Mutating a nanobody against CusF

The target was the bacterial copper and silver efflux protein CusF.

Target sequence: MQFTHTLLKALAIACISAAALAQTALPYTDGEVRKVDLSAQKITLKHGEIKNLEMPPMSMVFQVKNPALLEKIKAGDKVKFTAEQIGSALVVTDIQPAP

Starting nanobody, numbered sequentially rather than by an antibody scheme: EVQLLESGGGEVQPGGSLRLSCAASGFTVRNYNLSWYRQAPGKQREWVSVIDSDGDTHYAESVKGRFTISRDNAKNTLYLQMSSLRAEDTAVYYCAKHDDNGVVYSRYWGQGTLVTVKP

All structures and binding outcomes here were computational estimates, and none was measured.

The first design carried p.Asp56Tyr in CDR2, and computed binding stayed about level. The binder's Asp56 had formed a salt bridge with target Lys46, whereas tyrosine packed against and hydrogen-bonded to target Arg34. Binder Val50 also gained contact with target Met58. The new interactions apparently made up for the lost charge pair, and the starting design was retained.

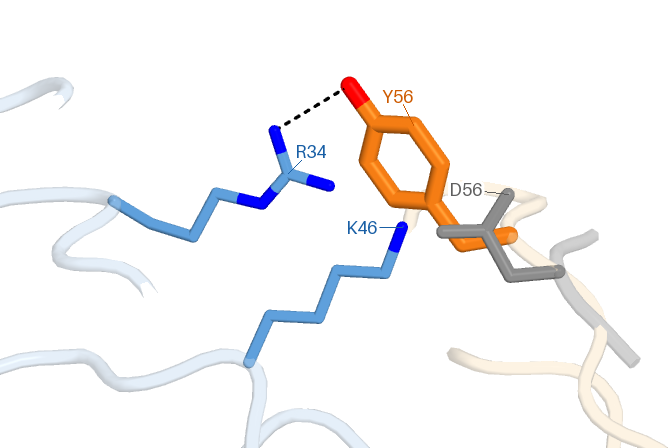
The p.Asp56Tyr mutation beside target Arg34 and Lys46, with the old side chain in gray, the new one in orange and target residues in blue. Here and below, any dashes link polar atoms that lie close in one sampled model; only those that persist from model to model count as bonds in the text.

The combination p.Asp52Met/p.Asp56Gln/p.His58Tyr/p.His98Met was expected to reduce affinity relative to the start. In a different pose, binder Met52 lay against target Met58, binder Met98 against target Pro56 and Met58, and binder Tyr58 against target Pro57. The two aspartates' links, a hydrogen bond to target Ser59 and a salt bridge to target Lys46, disappeared. Added nonpolar contact seemingly did not repay these polar losses.

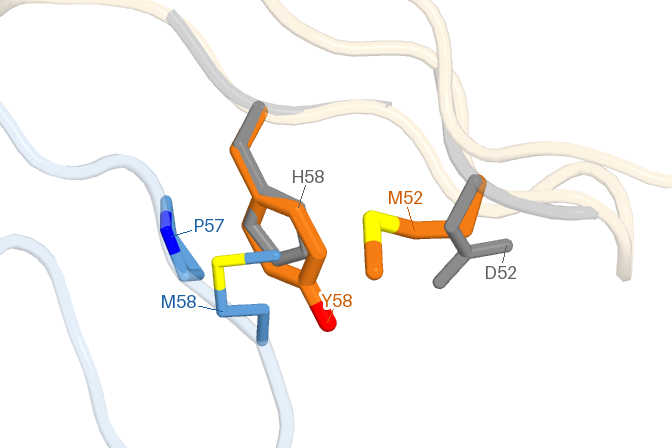
The p.Asp52Met/p.His58Tyr mutations near target Pro57 and Met58, with the old binder laid onto the new pose.

With p.Asn33Trp/p.His58Tyr/p.His98Val/p.Asn101Thr, computed binding went down. Binder Asn33 in CDR1 and Asn101 in CDR3 had hydrogen-bonded to the target backbone at Ser59 and Ser88, respectively. Tryptophan covered target Pro57 through Ser59 without that bond, and threonine found no lasting partner. The pose shifted, also breaking the polar contacts of binder Asp52 and Asp54, which probably added to the cost.

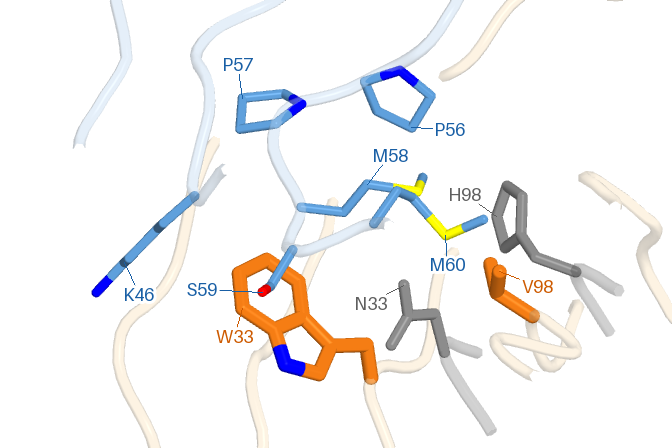
The p.Asn33Trp/p.His98Val mutations with target Lys46 and Pro56 through Met60.

Introducing p.Asp54Ser/p.His98Ile/p.Asp100Tyr/p.Val103Ser left computed binding essentially unchanged. The pose differed, and binder position 54 lost its salt bridge to target Arg34. Where binder Asp100 had only grazed target Met60, tyrosine packed against target Met60 and Leu90 and hydrogen-bonded to the Val61 backbone. Gains and losses may have cancelled, and the start remained the best design so far.

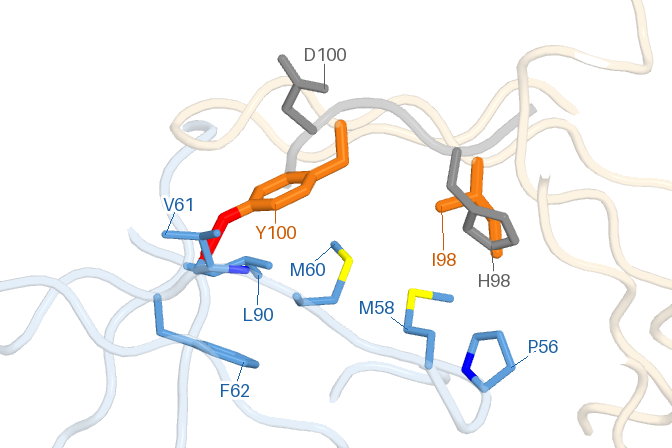
The p.His98Ile/p.Asp100Tyr mutations among target Pro56, Met58, Met60, Val61, Phe62 and Leu90.

For p.Asn33Tyr/p.Val50Tyr/p.Asp56Tyr/p.His58Ile, computed binding went down sharply. The nanobody could not be placed reliably, so no contacts were available to explain the result. Tyrosines at binder positions 33 and 50 might have crowded the target around Met58, but this remained conjecture.

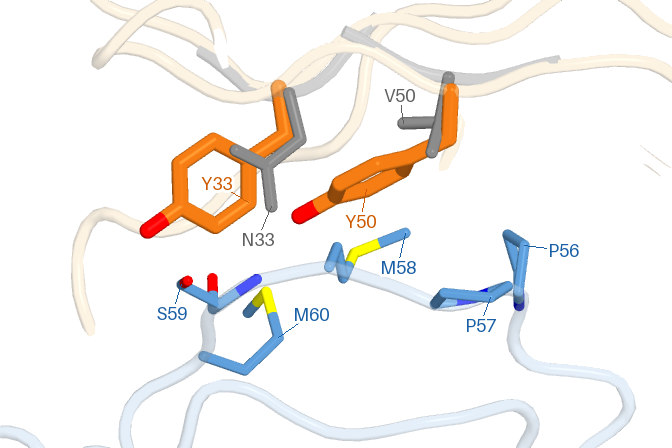
The p.Asn33Tyr/p.Val50Tyr mutations near target Pro56 through Met60, with the variant laid onto the earlier design's pose.

The CDR2 mutation p.His58Phe was expected to enhance affinity greatly. Histidine had rested on target Pro57 alone, while phenylalanine also reached target Lys46 and Met58. Binder Val50 gained packing against target Pro56 and Met58 as well. A nonpolar ring plausibly suited this surface of proline, methionine and the hydrocarbon stem of lysine. This became the best design so far.

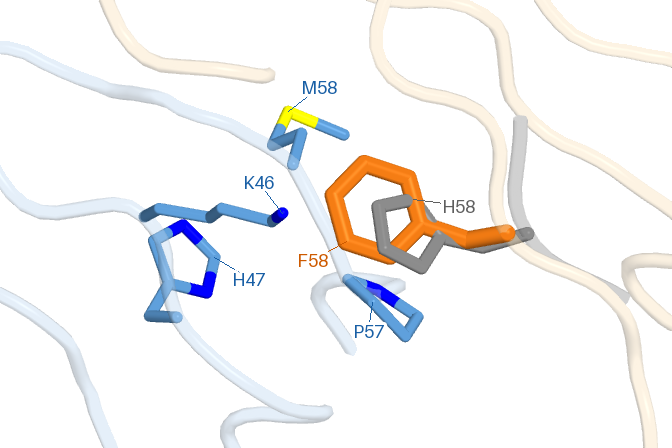
The p.His58Phe mutation with target Lys46, His47, Pro57 and Met58.

On that background, p.Phe58His/p.Asp100Gly/p.Asn101Asp/p.Val104Thr sent computed binding up again. The restored histidine packed only against target Pro57, and the pose shifted. In CDR3, binder position 101 traded target Ser88 and Leu90 for a hydrogen bond from its own backbone to target Lys42, while Thr104 settled against target Ser88, where valine had lacked a stable contact. Binder framework residues Tyr37 and Trp47 gained hydrogen bonds with target Glu54, although binder Asp52 let go of target Ser59. Glycine's flexibility may have helped the loop resettle, but no mutation could be credited individually. This design was carried forward.

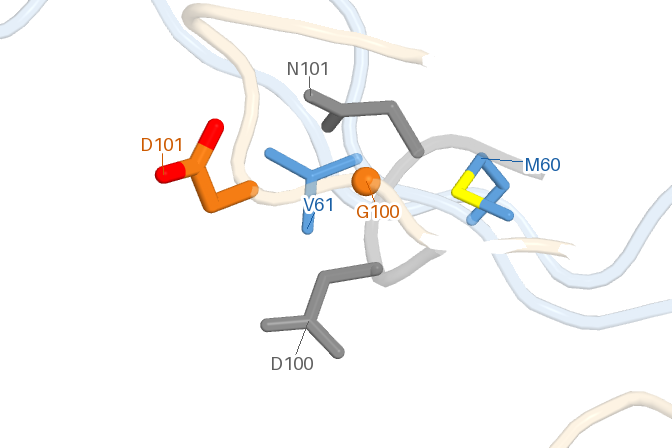
The p.Asp100Gly/p.Asn101Asp mutations near target Met60 and Val61, with the old binder laid onto the new pose.

The design with p.Ser35Asp/p.Asp54Asn/p.Gly100Leu/p.Thr104Ile was expected to reduce affinity greatly. In the best design so far, binder Asp54 formed salt bridges with target Arg34 and Lys46, and neutral asparagine kept neither. Binder Ile104 only brushed target Ser88, and Asp35 put a charge against nonpolar target Pro56. These changes likely outweighed gains such as binder Leu100 meeting target Val61.

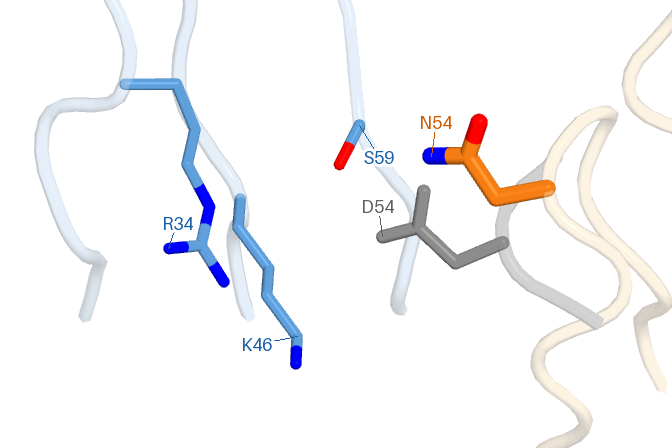
The p.Asp54Asn mutation beside target Arg34, Lys46 and Ser59.

Under p.Asn33Glu/p.Asp54Asn/p.Gly100Arg/p.Arg107Asn, computed binding went down. The salt bridges of binder position 54 vanished again, and binder positions 33 and 107 lost hydrogen bonds to the target backbone at Ser59 and Leu53, respectively. In the shifted pose, binder Arg100 took over bonding to target Ser59 and lay against Met60, which was apparently insufficient compensation.

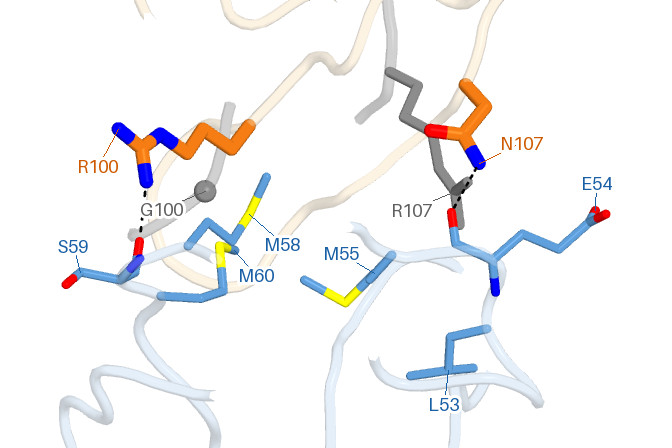
The p.Gly100Arg/p.Arg107Asn mutations with target Leu53 through Met55 and Met58 through Met60.

Combining p.Ser35Thr/p.Ser53Asn/p.His58Trp/p.Asp101Asn was expected to reduce affinity. Binder Trp58 reached target Lys46 as well as Pro57, and binder Asn53 gained a hydrogen bond to the target Ser59 backbone. However, binder position 101 lost its backbone bond to target Lys42, and binder Trp47 parted from target Glu54. Losses elsewhere may thus have masked any benefit in CDR2.

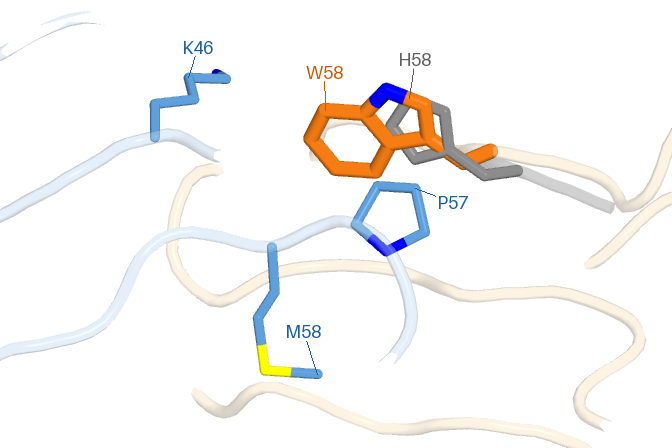
The p.His58Trp mutation beside target Lys46, Pro57 and Met58.

The mutations p.Val50Pro/p.Asp56Leu/p.Gly102Phe/p.Tyr105Asp took computed binding far down. Binder Tyr105 had lain against target Met55, Met60 and Leu90 and paired its backbone with that of target Ser88. Aspartate, small and charged, contacted only target Gln85. Binder positions 52, 54 and 56 all lost salt bridges to target Lys46, and position 102 lost its backbone bond to target Gln63. Damage to both hydrophobic and charged contacts could account for the size of the drop.

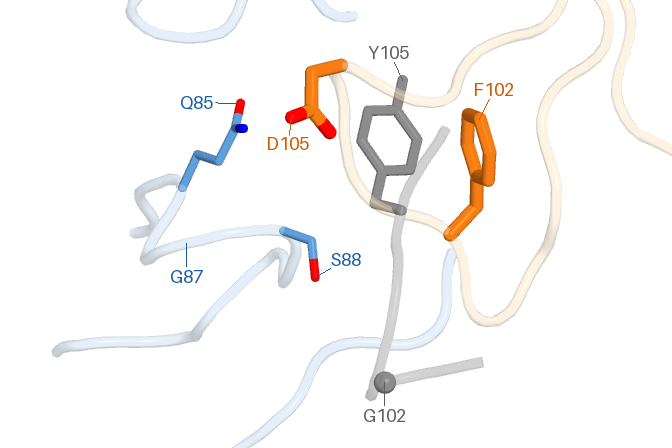
The p.Gly102Phe/p.Tyr105Asp mutations near target Gln85, Gly87 and Ser88, with the old binder laid onto the new pose.

With p.Thr104His in CDR3, computed binding held steady. Histidine rested against target Ser88 as threonine had, and the backbone of binder Val103 gained a hydrogen bond to that serine. The site seemed to accept a larger polar side chain without rewarding it, and the mutation was not kept.

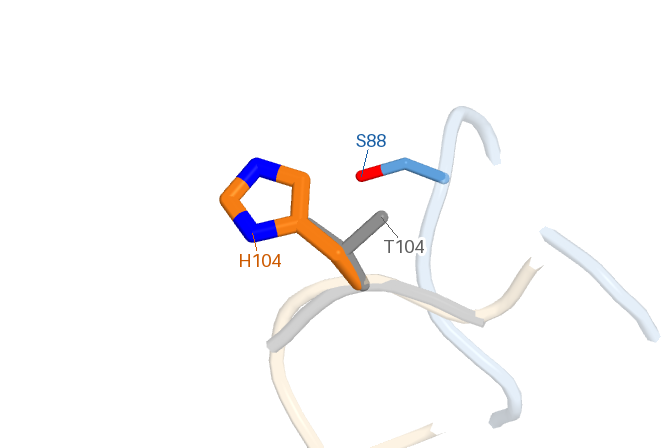
The p.Thr104His mutation beside target Ser88.

The neighbouring p.Val103Tyr was expected to leave affinity much the same. Valine had skimmed target Lys42, Gln63, Ser88 and Ala89, while tyrosine bonded to target Ser88 through its own backbone. The ring made no firm contact, perhaps explaining the flat result, and valine stayed.

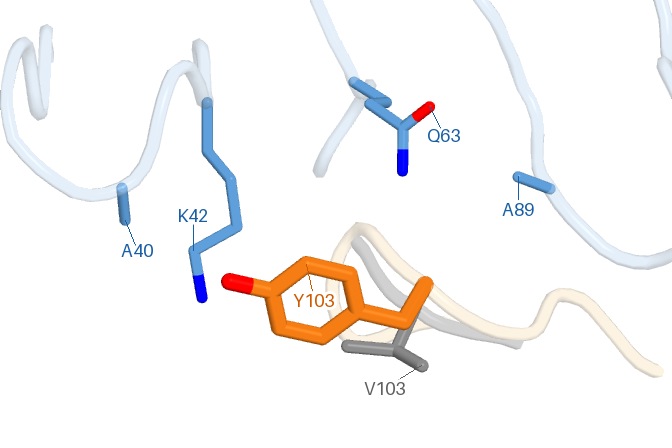
The p.Val103Tyr mutation with target Ala40, Lys42, Gln63 and Ala89.

After p.Asp54Gly/p.Asp101Arg/p.Gly102Asp/p.Tyr105Leu, computed binding went down steeply. Binder Gly54 offered no charge to target Arg34 and Lys46, and binder positions 101 and 102 lost their backbone bonds to target Lys42 and Gln63. Binder Leu105 retained target Ser88 and Leu90 but no longer reached Met55 or Met60. This suggested that tyrosine's size mattered, though the other losses prevented a firm conclusion.

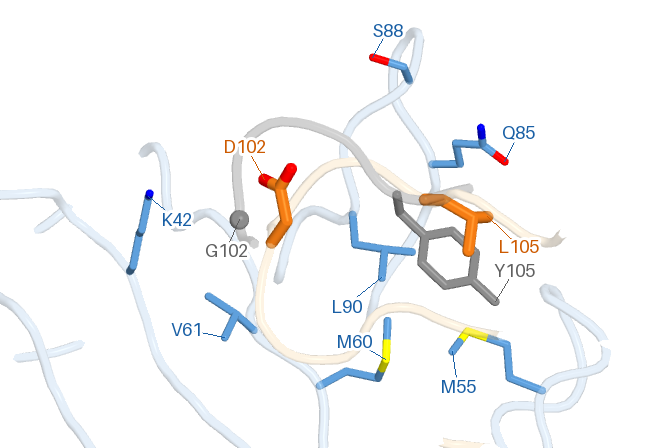
The p.Gly102Asp/p.Tyr105Leu mutations among target Lys42, Met55, Met60, Val61, Gln85, Ser88 and Leu90.

The CDR2 mutation p.Ser53Gly made little difference to computed binding. Serine had only brushed target Ser59, and glycine had no lasting contact, so there was probably little to lose. Serine was retained.

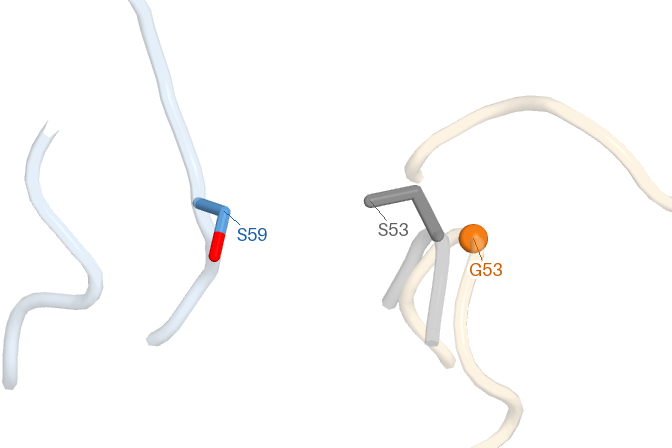
The p.Ser53Gly mutation beside target Ser59.

A design bearing p.His58Thr/p.Gly100Asn/p.Asp101Ala/p.Thr104Ile was expected to reduce affinity. Binder Asn100 gained packing against target Met60 and Val61 and a hydrogen bond to the latter's backbone, while binder Ile104 extended to target Ala89. However, links were lost between binder position 101 and target Lys42, binder Trp47 and target Glu54, and binder Asp52 and target Lys46. These losses appeared to count for more.

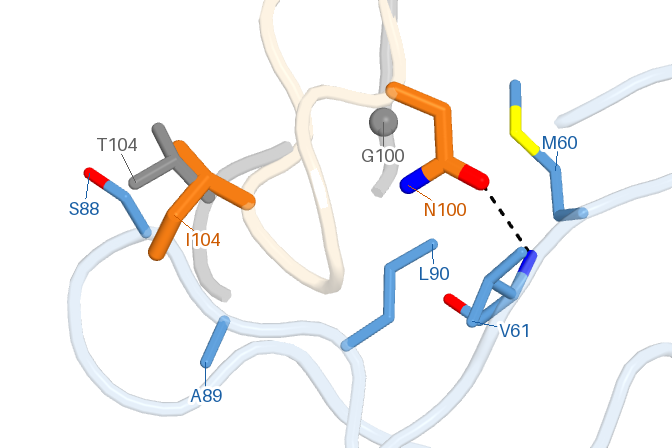
The p.Gly100Asn/p.Thr104Ile mutations with target Met60, Val61, Ser88, Ala89 and Leu90.

The best design overall was the seventh, which differed from the start by p.Asp100Gly/p.Asn101Asp/p.Val104Thr. Its computed binding was far above that of the starting nanobody, and its interface was predicted with confidence.

Final sequence: EVQLLESGGGEVQPGGSLRLSCAASGFTVRNYNLSWYRQAPGKQREWVSVIDSDGDTHYAESVKGRFTISRDNAKNTLYLQMSSLRAEDTAVYYCAKHDGDGVTYSRYWGQGTLVTVKP

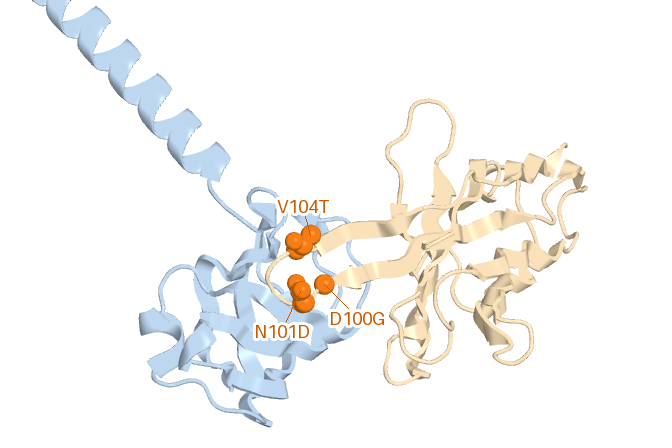
The whole final complex, with the target in pale blue, the binder in pale orange and side chains that differ from the start as orange spheres.

The predictions favored a binder that met target Arg34 and Lys46 with an acidic CDR2, here Asp52, Asp54 and Asp56. Replacements at 54 and 56 were tolerated in some variants of the start, but after the CDR3 changes, every combination that removed one lowered computed binding. The target's Pro56 to Met58 stretch was covered by binder Asn33, Trp47, Val50, His58 and His98. Phenylalanine at binder position 58 gave the only gain traceable to a single mutation, although it was never tested with the final CDR3.

In that loop, the predictions favored Gly100, Asp101 and Thr104 as a group, with backbone hydrogen bonds from positions 101 and 102 and the large aromatic Tyr105 against target Met55, Met60 and Leu90. Binder Tyr37, Trp47 and Arg107 supplied hydrogen bonds around target Glu54. Binder positions 53, 103 and 104 each tolerated a single mutation without benefit. The predictions disfavored combinations that put bulky rings at binder positions 33 and 50, shrank Tyr105, or gave up several salt bridges and hydrogen bonds in exchange for extra packing.